# Side-chain changes in a minibinder against a PaaD-like protein

The target is a PaaD-like protein (DUF59) from Actinomycetota, involved in Fe-S cluster assembly.

Target sequence: MSTTDPITGWPTEDTDEAFEARQDGSENPFSDAEVDENGVATPAACREAMKAVLDPEIGLNVVDLGLVYEIVVNDNTAHMRMTLTSMGCPLTELIHQQATLVLTRLPGIDDAEVEFVFSPPWTTDMIDPDAKEELRAMGFNV

Starting binder, 76 residues: MSAEARRRNEQYVRAYRRAKDLFEPYMSAEDRAYMEELLEEFRAADIDEILDLMWPAAEVYERARRVIRARIAANQ

Predicted starting complex, target first:
Amino acid sequence: MSTTDPITGWPTEDTDEAFEARQDGSENPFSDAEVDENGVATPAACREAMKAVLDPEIGLNVVDLGLVYEIVVNDNTAHMRMTLTSMGCPLTELIHQQATLVLTRLPGIDDAEVEFVFSPPWTTDMIDPDAKEELRAMGFNV
Amino acid sequence: MSAEARRRNEQYVRAYRRAKDLFEPYMSAEDRAYMEELLEEFRAADIDEILDLMWPAAEVYERARRVIRARIAANQ
Repeated sequence: MSTTDPITGWPTEDTDEAFEARQDGSENPFSDAEVDENGVATPAACREAMKAVLDPEIGLNVVDLGLVYEIVVNDNTAHMRMTLTSMGCPLTELIHQQATLVLTRLPGIDDAEVEFVFSPPWTTDMIDPDAKEELRAMGFNV
Repeated sequence: MSAEARRRNEQYVRAYRRAKDLFEPYMSAEDRAYMEELLEEFRAADIDEILDLMWPAAEVYERARRVIRARIAANQ
């Protein structure tokens, strides 16, 4: 998405032949994902892709909120440890579904395992510094 | 659609509507209208369509965040 033309989905300066060539990449929003030497998405690429997943209580993405504690990739499987902003969140199934949808679209990721953890407990100090600055500018006390 | 799918879809609509409320003051009129269209699509989406809606919704919110950052820079 961020690497494509917002109207056509691919470079607009090219000829009609170039349009045909770019169709293969237009359906994968993560086509620019960083991969390792085997073509498998790196943990950093997984973390970046998870920015598409919103916390349903706050409305910011789970990465910038500091909810994604760790991602490792082994055997074409992304393993993620993450938390929630409250222990009583009823939407863990929704977040797990979103994580699976997002991560399995990455190159070389066939499966996703999500472990929800509550230690260490999440605090607002874990929010990405830039996101915290944005929230403050929006009037939030973080 | 099944009751389970409808409940799932209402959770997506609720989540993305909350995010829209958060960012709405920093969105163009075009993006506000676009997000309303995406919310209606979430309401009727099957599981295979969910990711196709999540990505453009995230792009709308990223544009709003860039407006916020520009205002921060202008105030420094």

The site on the target comprises a stretch from A52 to N61, mostly loop, and two helical surfaces. One presents L94, Q97, Q98, L101, V102 and R105, while the other places the acidic D130, E133 and E134 near the nonpolar M138. The binder meets this site mainly through helices 1 and 3.

All structures and binding outcomes described here are computed predictions, and none comes from an experiment. Each step alters the best design so far, called the template, and is judged against it.

## Step 1: W55L + Y61V

As a variant of the starting design, W55L + Y61V is predicted to be a stronger binder. Both changes shrink aromatic residues on helix 3. L55 retains target P29 but gives up F30 and A52, and V61 only grazes target L54, against which the tyrosine rested. Elsewhere, binder Y16 gains a hydrogen bond to target Q98 and binder R65 reaches target L60, while binder M54 leaves target V53. Smaller side chains may let the helices settle better, although neither change can be credited alone. Both enter the template.

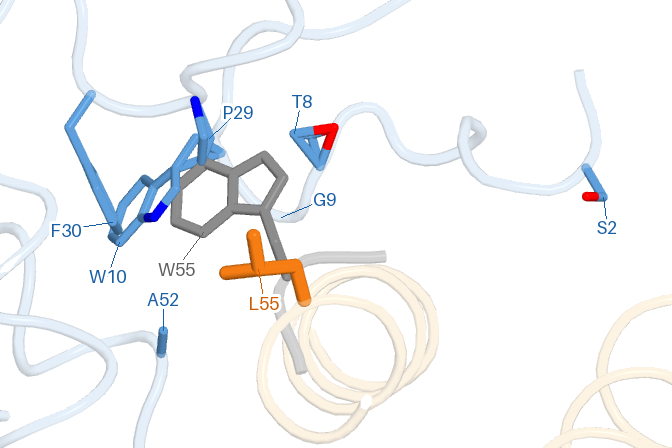
W55L near target P29, F30 and A52, with the old side chain in gray, the new one in orange and target residues in blue. Each close-up shows one of several predicted models, with close polar atoms joined by dashes; the discussion ignores those that don't recur across predictions.

## Step 2: I47S + R69M

In the predictions, I47S + R69M appears to be neutral. On helix 3, serine loses the isoleucine's contact with target Q97, and methionine stays against target E134 without the arginine's salt bridge. Neither interaction seems essential here, and the template is unchanged.

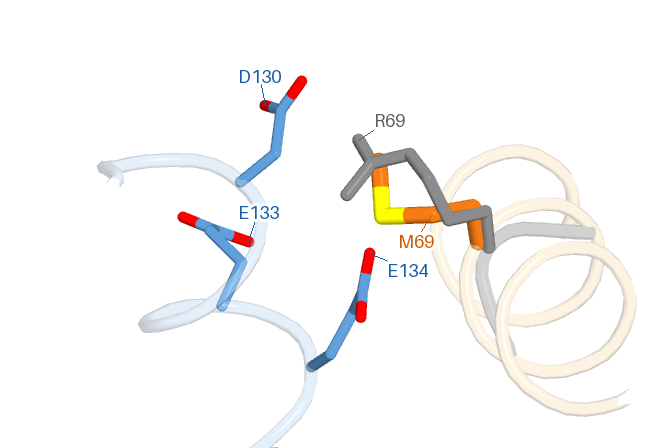
R69M beside target D130, E133 and E134.

## Step 3: M54N + I72N

For M54N + I72N, we expect binding to be far weaker than the template's. In the template, these helix 3 residues lie against the target, M54 at Q98 and I72 at E133, E134 and A137. The variant cannot be placed reliably, so its contacts are unknown. Exchanging nonpolar surface for short polar amides is a plausible cost at either position, and the pair is dropped.

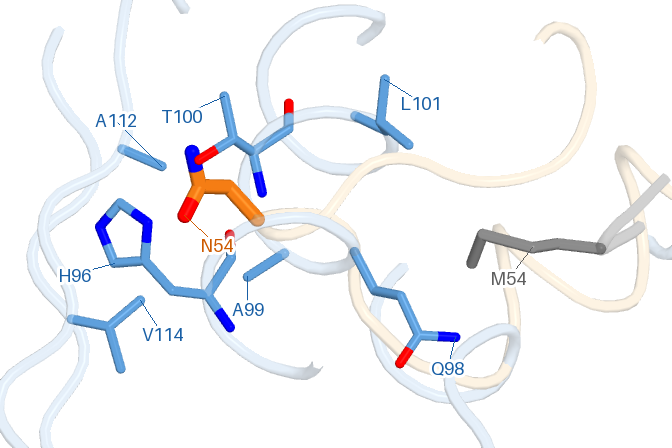
M54N, with the variant laid onto the template's pose, near target Q98 and L101.

## Step 4: A19Y

With A19Y, predicted binding improves. The alanine on helix 1 scarcely reaches target L54 and G59, whereas tyrosine lies along L54, D55, P56 and G59 and forms a hydrogen bond to the backbone of L54. The ring probably fills space against this loop, outweighing the packing lost by binder Q11, A15 and Y16. The change is carried forward.

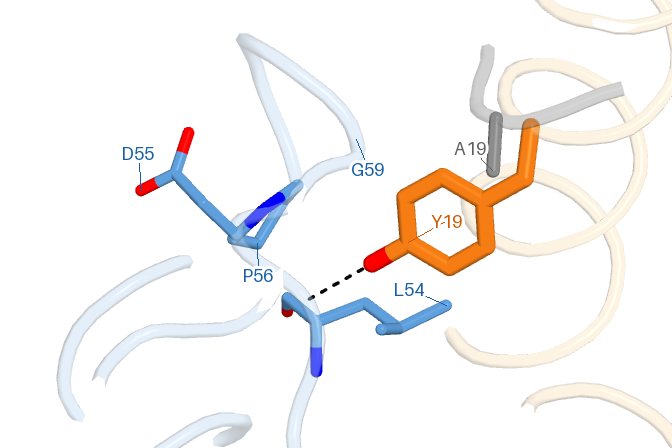
A19Y against target L54, D55, P56 and G59.

## Step 5: L51E

L51E is predicted to destabilize the complex severely. The leucine on helix 3 sits against target L101, V102 and R105. Glutamate forms a salt bridge with R105 but loses V102, and binder R8 and I50 lose contacts too. The ion pair apparently cannot repay the cost of placing a charge on a largely nonpolar patch, so leucine stays.

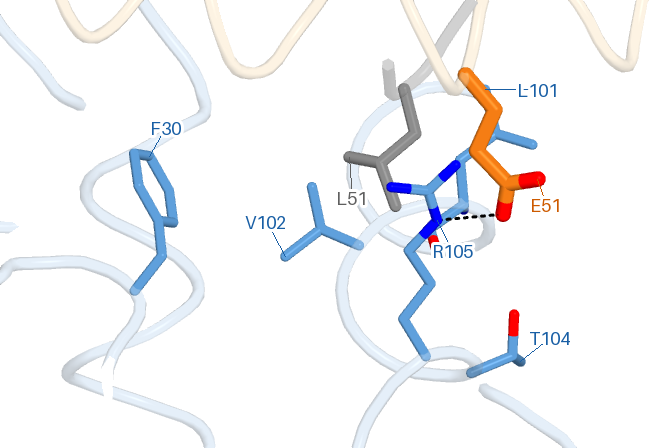
L51E among target L101, V102 and R105.

## Step 6: I50T + R65L

Relative to the template, I50T + R65L is modelled as a much weaker binder. Both positions are on helix 3. Threonine preserves the contact with target L101, but leucine loses the arginine's salt bridges to target D64 and E134 and its packing against L60. The contacts point toward position 65, though this pair cannot separate the two effects. Neither change is kept.

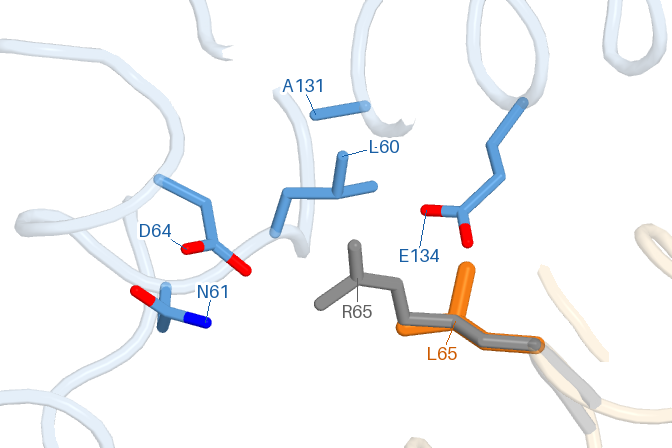
R65L near target L60, D64 and E134.

## Step 7: Y16F + R65F

By computation, Y16F + R65F appears to compromise binding heavily. Y16F removes the hydroxyl through which helix 1 bonds to target Q98, and R65F removes the charge that pairs with target D64 and E134. Either loss could matter, but no dependable pose emerges to show what the phenylalanines do. The template stands.

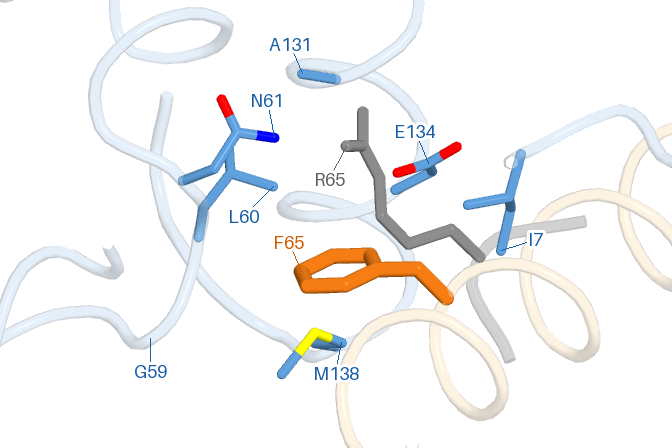
R65F with target L60, E134 and M138.

## Step 8: Y34R + R63Q

Binding of Y34R + R63Q is expected to be on par with the template's. Y34, on helix 2, only brushes target F19, and its replacement makes no lasting contact. Position 63, on helix 3, has no steady partner as either arginine or glutamine. Both seem peripheral, and the changes are not adopted.

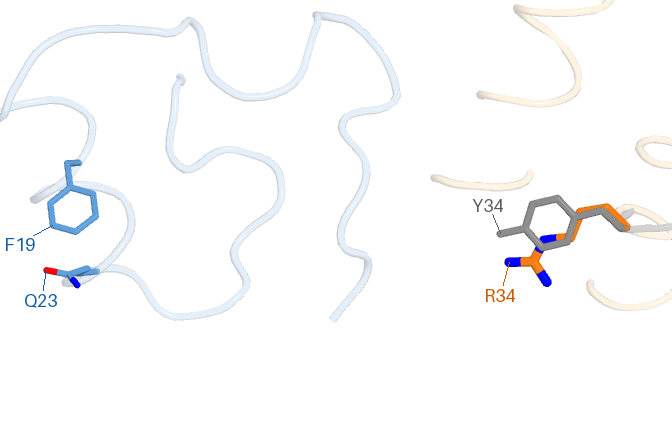
Y34R near target F19 and Q23.

## Step 9: M54W + R65H

With M54W + R65H, predicted binding deteriorates sharply. Tryptophan keeps target Q98 and adds V102, while histidine keeps target L60 and E134 but offers a hydrogen bond to E134 in place of the salt bridges. The binder shifts, so that its F23 leaves target L60 and its I47 and I50 leave target L101. Added bulk, lost charge or both may be responsible, and the pair is set aside.

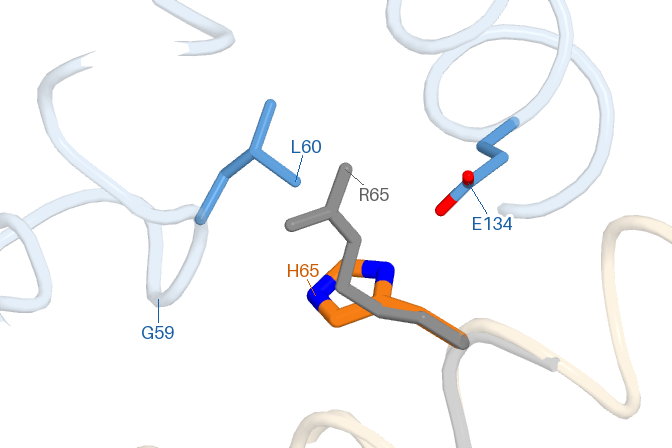
R65H, with the old binder laid onto the new pose, beside target G59, L60 and E134.

## Step 10: R18P

The computed effect of R18P is to destabilize the complex. From helix 1, arginine donates hydrogen bonds to the backbone of target P56 and E57, whereas proline merely skims P56. Losing these bonds probably contributes, as may proline's tendency to distort a helix. Binder L55 gains a contact with target F30, but the template keeps its arginine.

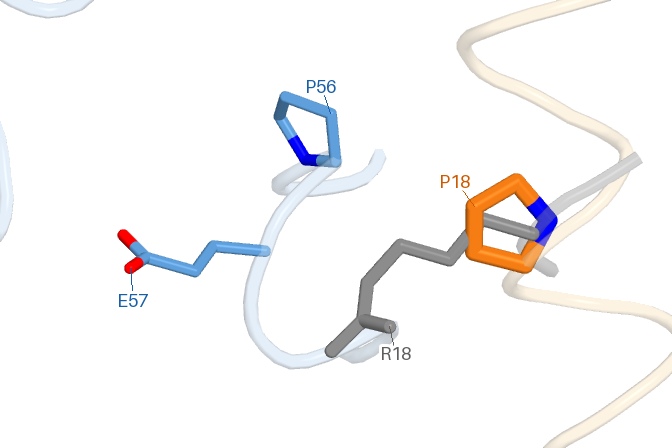
R18P next to target P56 and E57.

## Step 11: Y12W + R69K

As a variant of the template, Y12W + R69K is predicted to bind far more weakly. Y12, on helix 1, rests against target L94, Q97 and Q98 and hydrogen bonds to Q97, while tryptophan retains only L94. Lysine trades the arginine's salt bridges with target D130 and E133 for pairing with E134. Binder L51 also loses target L101, and binder D52 its salt bridge to target R105. Since position 69 tolerates methionine in step 2, the larger ring is the likelier cause, although it is not tested alone. Both changes are dropped.

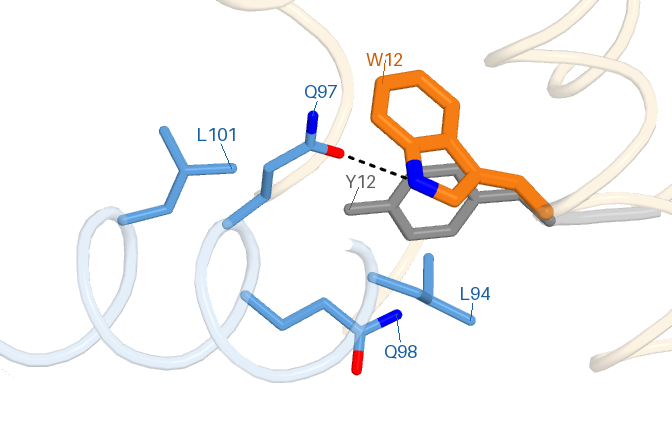
Y12W beside target L94, Q97, Q98 and L101.

## Step 12: E59R

In the model, E59R appears to make no real difference to binding. Neither side chain at this helix 3 position holds a contact with the target, which may be why even a charge reversal is tolerated. Glutamate remains.

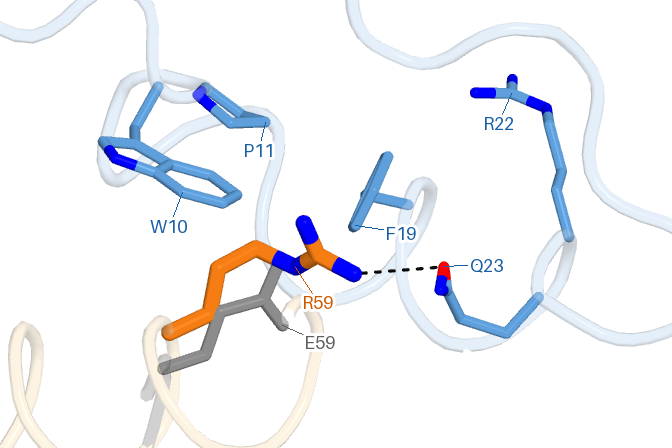
E59R near target W10, F19 and R22.

## Step 13: R8Q

For R8Q, we expect binding comparable to the template's. Arginine on helix 1 leans against target Q97, and glutamine hydrogen bonds to the same residue. One interaction seems to substitute for the other, and the template is retained.

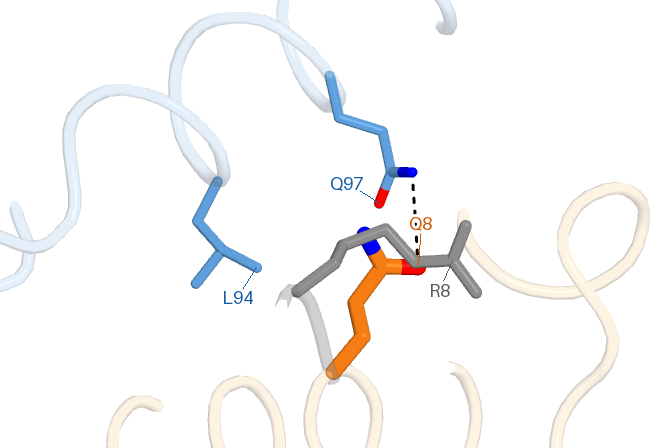
R8Q with target L94 and Q97.

## Step 14: M54V

With M54V, predicted binding holds steady. Valine maintains the contact with target Q98, while binder Q11 gains target L91 and binder I47 loses target L101. A compact nonpolar residue thus seems sufficient here, but it offers no clear advantage and methionine stays.

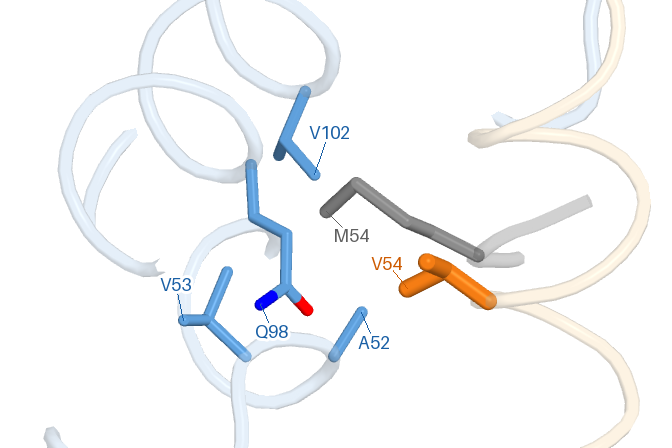
M54V among target A52, V53, Q98 and V102.

## Step 15: E59D + R63K

E59D + R63K leaves the modelled stability of the complex essentially unchanged. Aspartate picks up contacts with target D5 and T8, outside the main site, with no evident benefit. Lysine, like the arginine before it, finds no steady partner. Neither is carried forward.

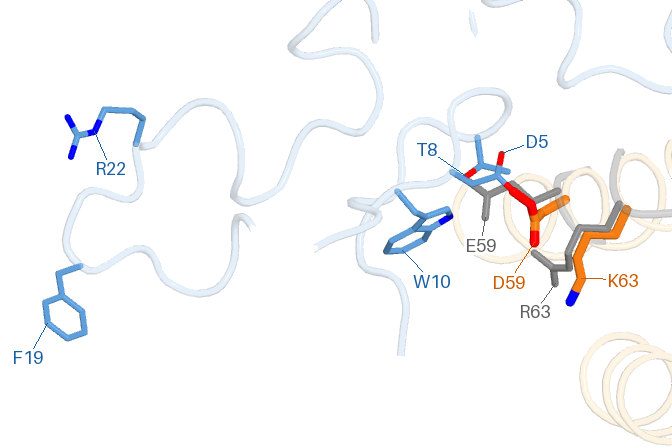
E59D + R63K near target D5, T8 and W10.

## Step 16: R65M

Compared with the template, R65M is predicted to be a far weaker binder. Methionine still lies against target L60 and E134 but cannot form salt bridges with D64 and E134, and binder F23 loses target L60. This change isolates position 65 and suggests that packing cannot replace the positive charge, consistent with the variants containing leucine, phenylalanine or histidine there. Arginine is kept.

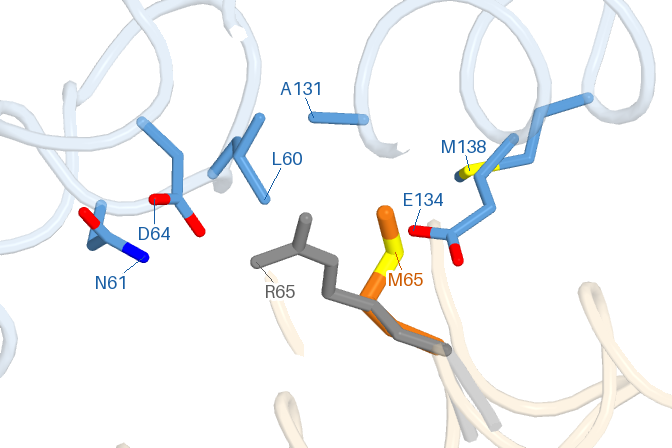
R65M beside target L60, D64 and E134.

## The final design and what the target favors

The best design is that of step 4, carrying A19Y + W55L + Y61V. It is predicted to bind far better than the starting design, and its interface is modelled with confidence.

Final sequence: MSAEARRRNEQYVRAYRRYKDLFEPYMSAEDRAYMEELLEEFRAADIDEILDLMLPAAEVVERARRVIRARIAANQ

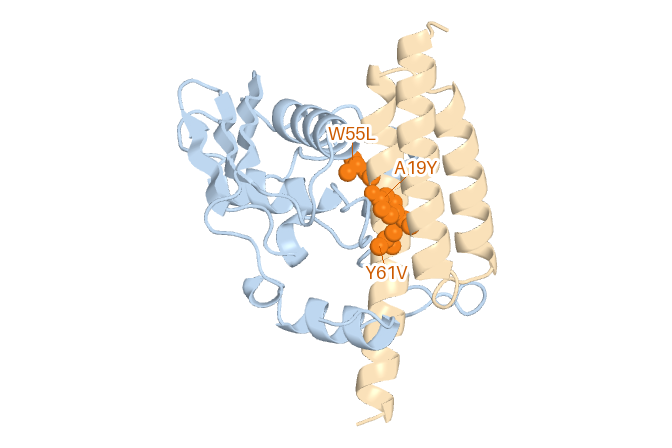
The final complex, with the target in pale blue, the binder in pale orange and the side chains of A19Y + W55L + Y61V as orange spheres.

On helix 3, the predictions most clearly favor arginine at position 65, pairing with target D64 and E134, and a nonpolar residue such as leucine at 51, against target L101 and V102. On helix 1, they favor tyrosine at 19 and arginine at 18, both hydrogen bonding to the backbone of the target loop. Paired changes give less direct support for smaller aliphatic residues at 55 and 61, and for retaining binder Y12, Y16 and I72. Position 54 accepts methionine or valine, and positions 8, 34, 59 and 63 tolerate the changes tried.

The predictions disfavor removing the charge at 65, placing an acid at 51 and putting proline at 18. With less certainty, they also caution against tryptophan at 12 or 54 and asparagine at 54 or 72.